# Mutating a minibinder against a Pasteurellaceae LRAT domain-containing protein

The target was an LRAT domain-containing protein from Pasteurellaceae.

Target sequence: MGIVYKATKSIVNNLFRKQVTPKFGSVVYCDLAFGIAEHSGIYVGNNSIVHLNKDGLIERVSLNDFIKNTPSITIYVSSKNGEAVGSEIIGHYALAQLGKRVKYDVFRRNCHQFSSGCLTQDFDNADLFLIKLKRTTQQILGANEWRVLAQ

Starting binder: GLSKKVKDLLKGYAKGEKLTNKEMREIVEEAGEKNPDLKVMFKDYLDDENYEFDEEDIEELSRTITKYAL

A model of the two together, with the target as the first chain:
Amino acid sequence: MGIVYKATKSIVNNLFRKQVTPKFGSVVYCDLAFGIAEHSGIYVGNNSIVHLNKDGLIERVSLNDFIKNTPSITIYVSSKNGEAVGSEIIGHYALAQLGKRVKYDVFRRNCHQFSSGCLTQDFDNADLFLIKLKRTTQQILGANEWRVLAQ
Amino acid sequence: GLSKKVKDLLKGYAKGEKLTNKEMREIVEEAGEKNPDLKVMFKDYLDDENYEFDEEDIEELSRTITKYAL
């Protein structure tokens, strides 16, 4: 499915899924522009997300910058029983990584692997796919659903 | 490059056909054999010969292989 399908899916999800207020240390993801799959990070309060960017910098960005260059307007938040779930330990661990640089490599060290590393405090993990990150999030936070982030 | 059989399976999946677990394993194994980067990325799947792919695995792995191996 191309970028039109992803844009349509994001708009439908935004209109029909219940929204949640993110919690500090929640895991978040969004779809990016055509040819780029999903992107993920850790919500750290004040409408900001810590993530590993494609230049290999671990940075804090606004919600808008997290979804830039994409037709998606939808950020999904780790949730359970209709509410966002997060962790003080995970949020603080993510913040402690700010300013660090790694060699970004979609096959070996990407945004999902960073997000999972915050969940497990182990950056040598193999959670290179969104589906693997979702499974780790369920294991660590009990998150069994992903809801639309309320801005 | 990927074999005609694997390419045809991926094309069929993109058109709405289903992939069996055996077919998905064959696709993942060939992709890792032909592409060293994908071999690294797929390590957990390749190291567990009894892994059972669910539909979310199949969707994400097929998309990844289509993007990087075709």

All structures and binding effects described here were predicted, not measured.

## 1. Candidate R63L

In a word, the prediction for R63L was neutral. Binder Arg63, in helix 4, formed a salt bridge with target Glu38, whereas leucine lay against target Lys6. The new packing may have offset the lost charge pair. The starting design remained the reference, the best design so far.

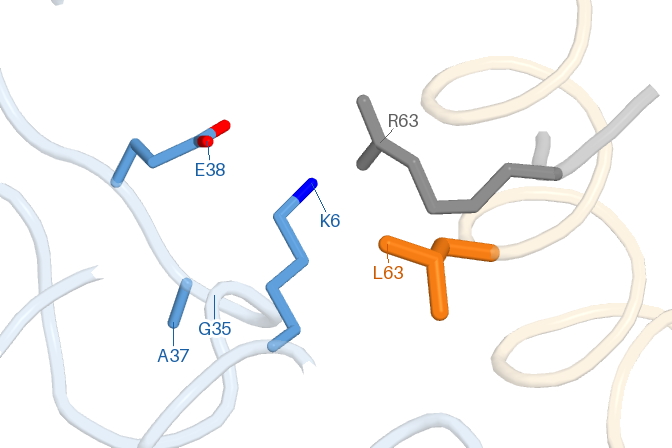
R63L near target Lys6 and Glu38, with the old side chain gray, the new one orange and target residues blue. These views use one predicted model apiece and draw its polar contacts as dashes; the discussion ignores those that don't recur across predictions.

## 2. Candidate M41Y

Modelled against the target, M41Y showed a large loss in affinity. Binder Met41, in helix 3, nestled against target Phe107, Leu128 and Phe129. With tyrosine, the binder could not be placed reliably. A flexible methionine probably fitted among these hydrophobic residues where a rigid ring could not.

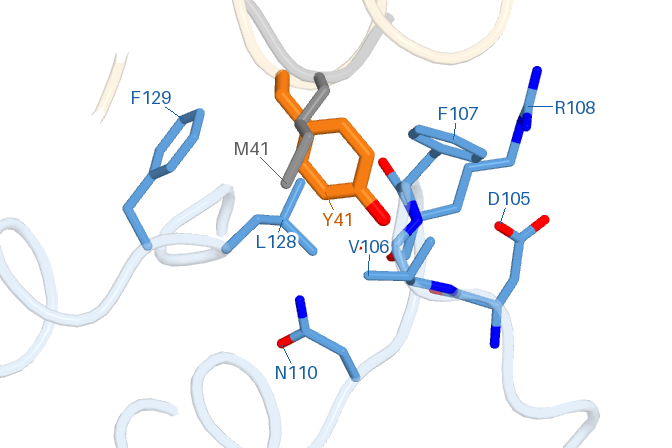
M41Y laid onto the reference pose, near target Phe107, Leu128 and Phe129.

## 3. Candidate Y51W

Where Y51W was made, predicted affinity slipped. Binder Tyr51, in a loop, hydrogen-bonded to target Arg135, while tryptophan only grazed that residue and target Lys132. Binder Asp44 also came near the like-charged target Asp127, and binder Glu60 lost its packing against target Leu130. The missing hydrogen bond plausibly contributed.

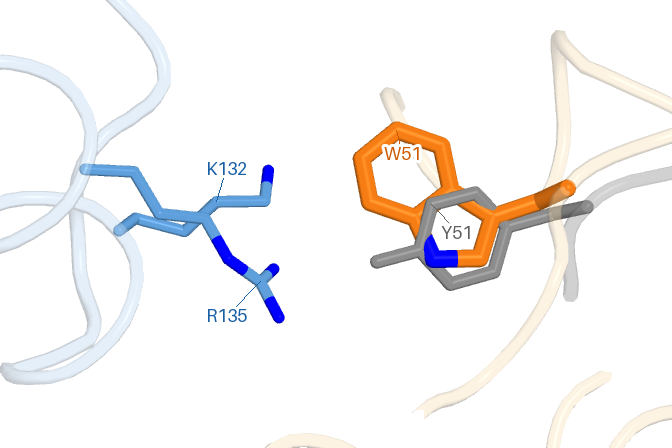
Y51W beside target Lys132 and Arg135.

## 4. Candidate E60Y

According to the model, E60Y likely diminished binding greatly. Binder Glu60, in helix 4, sat near the like-charged target Glu38, but it rested against target Phe129, Leu130 and Ile131 and hydrogen-bonded to the backbone of Leu130 and Ile131. Tyrosine gave no dependable complex, perhaps because it could not reproduce those bonds.

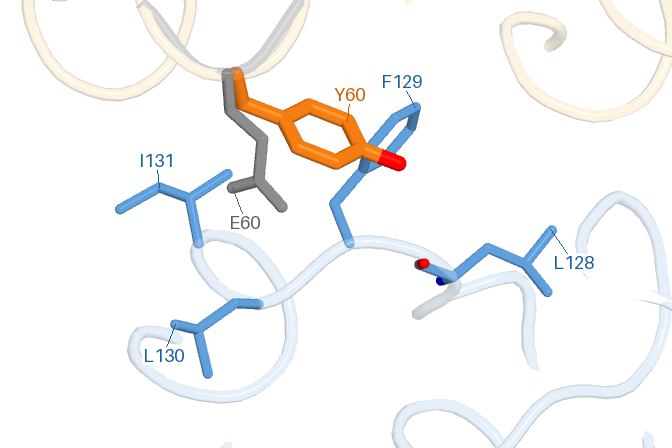
E60Y laid onto the reference pose, near target Phe129, Leu130 and Ile131.

## 5. Candidate E60I

The computed verdict on E60I was much worse, and its binding mode was uncertain. Isoleucine removed the charge near target Glu38 without adding a ring, but its side chain could not accept hydrogen bonds. Those bonds apparently mattered more than any repulsion.

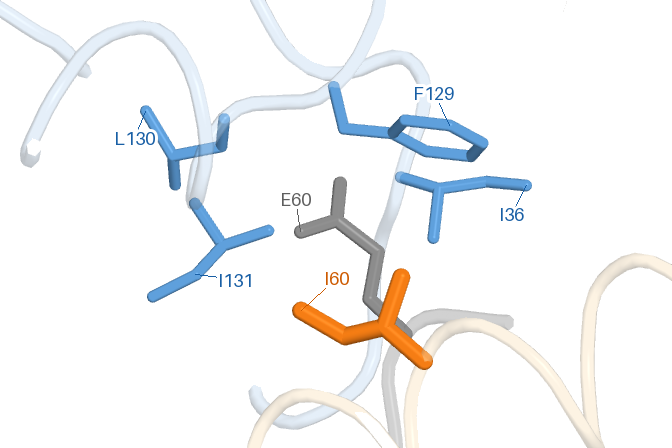
E60I with target Ile36, Phe129, Leu130 and Ile131.

## 6. Candidate F42Y

Variant F42Y suffered a large predicted loss in affinity. Binder Phe42, in helix 3, touched target Phe129, and adding a hydroxyl left no convincing bound arrangement. The polar group may have lacked room or a partner in this nonpolar contact.

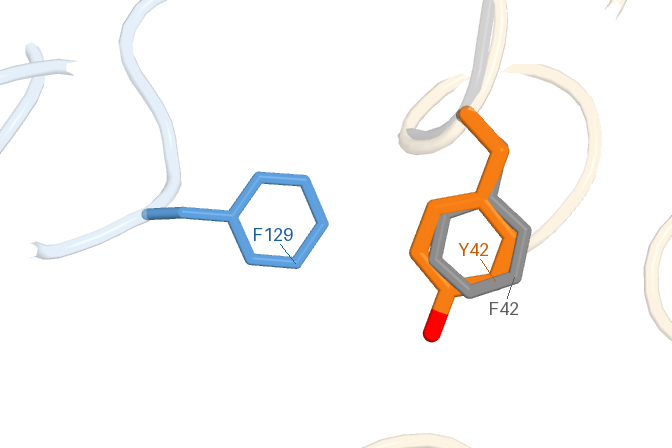
F42Y superimposed on the reference pose, beside target Phe129.

## 7. Candidate Y45N

With Y45N, modelled affinity fell steeply. Binder Tyr45, in helix 3, leaned on target Phe129 and Lys132, and the asparagine variant had no trustworthy placement. A short polar amide probably could not replace the ring's broad packing surface.

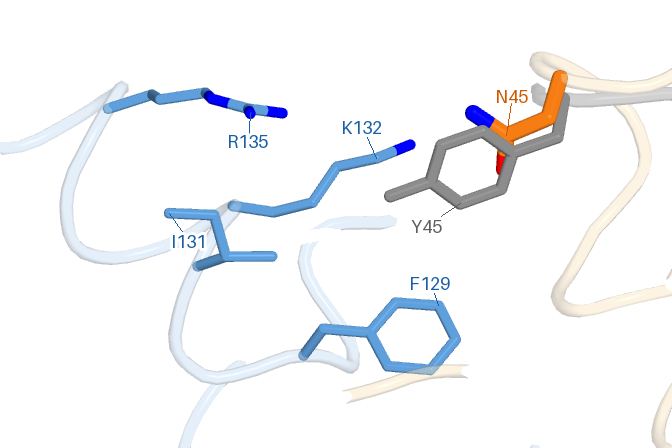
Y45N laid onto the reference pose, near target Phe129 and Lys132.

## 8. Candidate V40L

The model suggested that V40L weakened binding. At this helix 3 position, valine and the larger leucine both lay against target Arg108, so the contacts did not explain the loss.

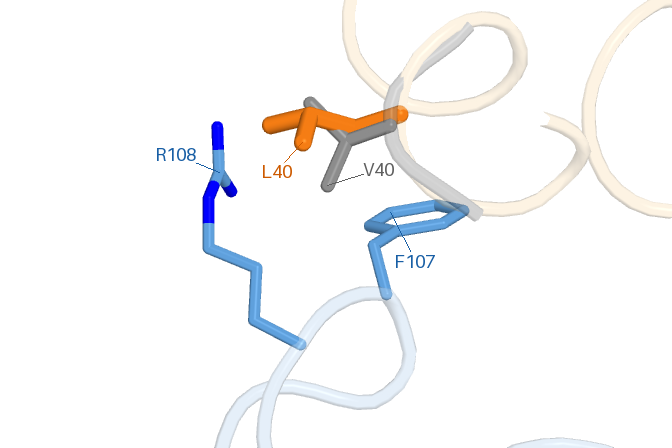
V40L beside target Phe107 and Arg108.

## 9. Candidate D44I

Put briefly, D44I was predicted to be far worse. Binder Asp44, in helix 3, formed a salt bridge with target Lys132, which isoleucine merely touched. Binder Tyr51 gained a hydrogen bond to that lysine, but this apparently could not replace the charge pairing.

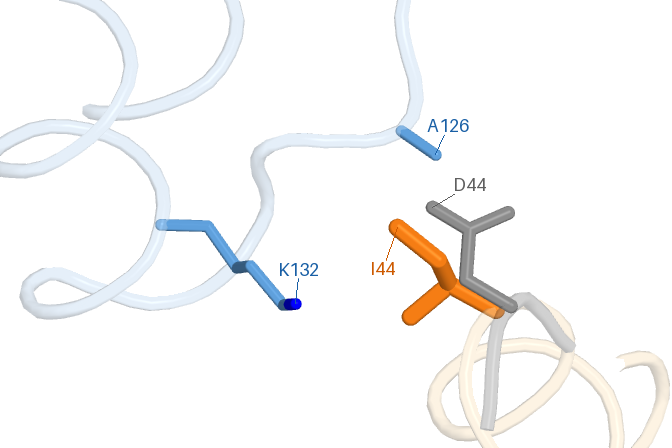
D44I with target Ala126 and Lys132.

## 10. Candidate D54E

Modelled against the target, D54E showed a gain in affinity. At this binder loop position, both aspartate and glutamate formed a salt bridge with target Arg135. The extra methylene may have improved the geometry, although the contacts themselves revealed no cause. D54E was carried forward as the new reference.

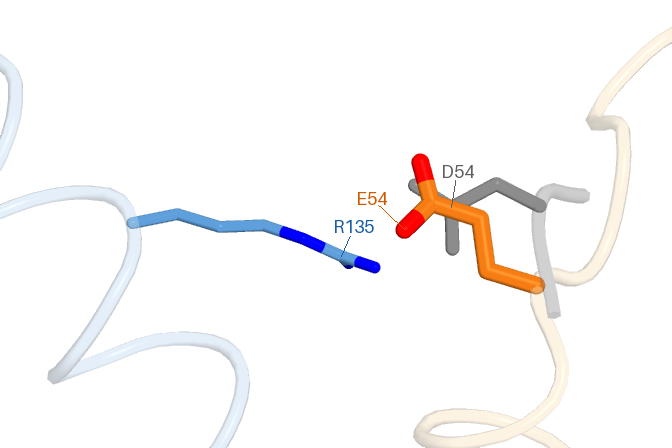
D54E beside target Arg135.

## 11. Candidate E60L

Where E60L was added, predicted affinity dropped sharply. Binder Glu60 still bonded to the backbone of target Leu130 and Ile131 in the reference, while leucine yielded no reliable complex. Its similar outcome to isoleucine pointed to the missing carboxylate more than to side-chain branching.

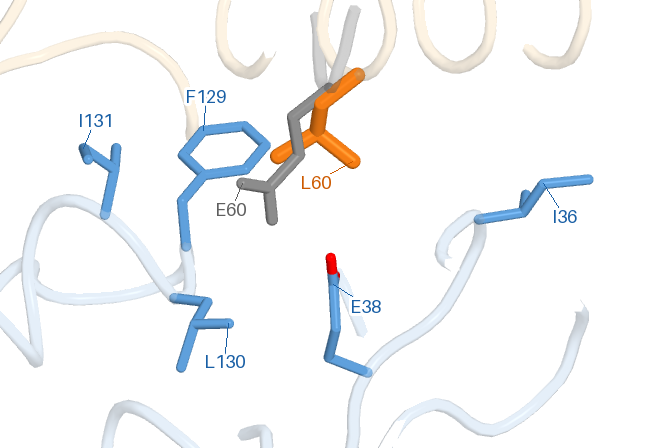
E60L with target Glu38, Phe129, Leu130 and Ile131.

## 12. Candidate E56I

By the model's account, E56I likely weakened binding severely. In the reference, binder Glu56 of helix 4 touched target Ile131 and formed a salt bridge with target Lys134. Isoleucine kept only the packing, and binder Glu60 gained packing against target Ile131. The lost salt bridge was the likeliest cause.

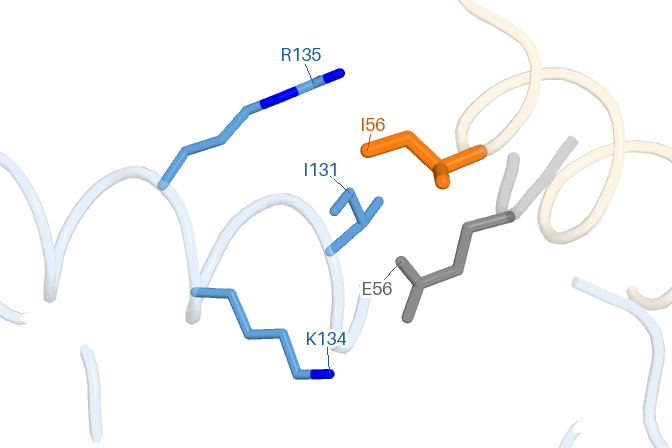
E56I near target Ile131, Lys134 and Arg135.

## 13. Candidate D57E

In a word, the prediction for D57E was better. Binder Asp57, in helix 4, formed a salt bridge with target Arg135. Glutamate kept it and also reached target Ile131, so the longer chain seemingly helped by adding packing without sacrificing charge. D54E/D57E became the reference.

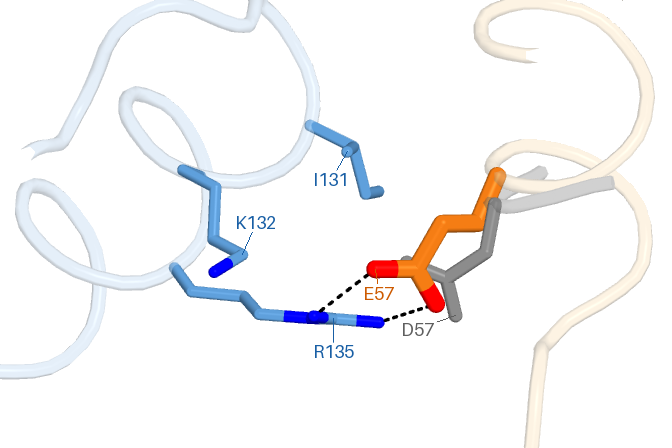
D57E with target Ile131, Lys132 and Arg135.

## 14. Candidate Y51F

Variant Y51F showed a large computed loss in affinity. Phenylalanine lacked the hydroxyl with which binder Tyr51 could bond to target Arg135, and the bound arrangement became uncertain. Together with Y51W, this suggested that an aromatic ring alone was insufficient.

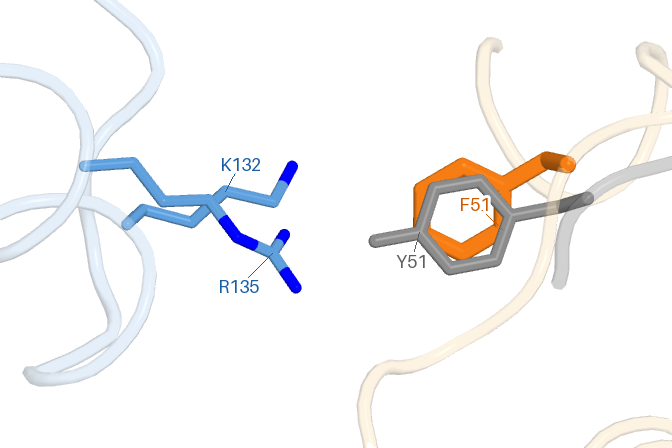
Y51F superimposed on the reference pose, near target Lys132 and Arg135.

## 15. Candidate E57M

With E57M, expected affinity plunged. Methionine contacted target Phe129, Ile131 and Lys132 but gave up binder Glu57's salt bridge to target Arg135. Elsewhere, binder Asp44 lost its salt bridge to target Lys132, binder Tyr51 its hydrogen bond to target Arg135, and binder Thr64 its packing against target Phe129. The new contacts apparently came at the expense of the surrounding interface.

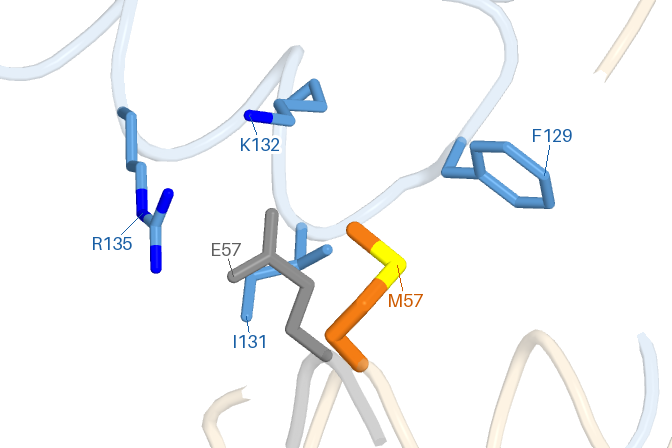
E57M among target Phe129, Ile131, Lys132 and Arg135.

## 16. Candidate E60Q

The model indicated that E60Q greatly diminished binding. Glutamine kept the hydrogen bonds to the target backbone and removed the like-charge pairing with target Glu38, while its packing moved from target Phe129 and Leu130 to Ile131. These contacts did not fully explain so large a loss. Possibly a charged carboxylate accepted the backbone bonds better than a neutral amide.

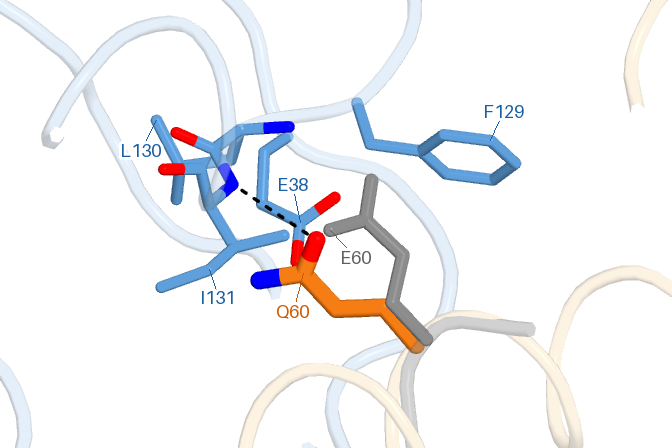
E60Q with target Glu38, Phe129, Leu130 and Ile131.

## 17. Candidate E54I

The computed verdict on E54I was worse. Isoleucine exchanged binder Glu54's salt bridge to target Arg135 for packing against target Ile131, and binder Arg63 gained contact with target Ile36. The added packing seemingly fell short of replacing the charge.

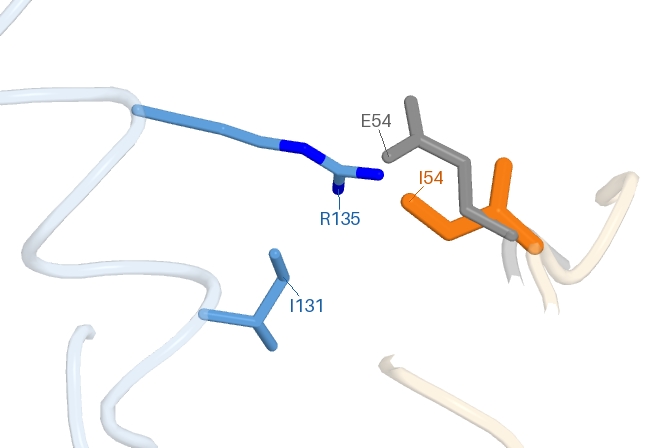
E54I beside target Ile131 and Arg135.

## 18. Candidate E57W

Modelled against the target, E57W showed a large loss in affinity. Binder Glu57 had engaged target Ile131 and Arg135, whereas tryptophan gave no credible placement. As with methionine, losing the charge probably hurt, and the bulky ring may have added crowding.

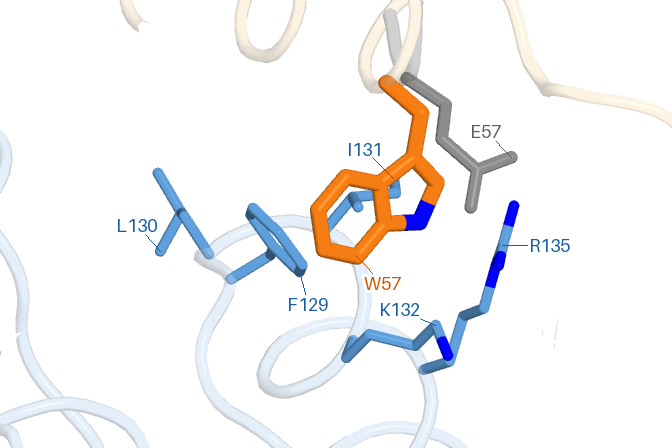
E57W laid onto the reference pose, near target Phe129, Ile131 and Arg135.

## The resulting design and what the predictions favored

The best design was D54E/D57E. It was predicted to bind far better than the start, and its interface was modelled with confidence.

Final binder: GLSKKVKDLLKGYAKGEKLTNKEMREIVEEAGEKNPDLKVMFKDYLDDENYEFEEEEIEELSRTITKYAL

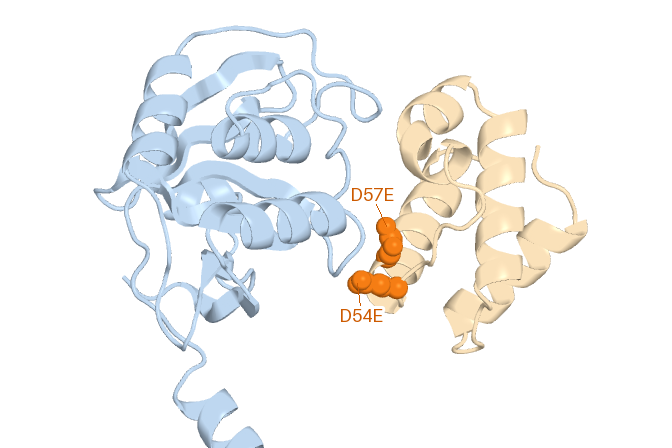
The final complex, with the target pale blue, the binder pale orange and the D54E/D57E side chains as orange spheres.

The predictions favored a closely fitted hydrophobic patch against target Phe107, Leu128 and Phe129, with flexible Met41 and aromatic Phe42 and Tyr45 on the binder. Tyrosine at 41 or 42, asparagine at 45 and leucine in place of nearby Val40 were all disfavored. Binder Leu38, Leu61, Thr64 and Tyr68 also lined this patch but were not varied.

Around the patch, the predictions favored acids facing the target's basic residues: binder Asp44 for target Lys132, binder Glu56 for target Lys134, and binder Glu54 and Glu57 for target Arg135. Glutamate outperformed aspartate at 54 and 57. Binder position 51 did best with tyrosine's hydroxyl, and position 60 with glutamate against the backbone of target Leu130 and Ile131, despite the nearby like charge.

The main change the predictions argued against was trading these polar interactions for hydrophobic packing. Among the salt bridges tested, only binder Arg63's appeared replaceable.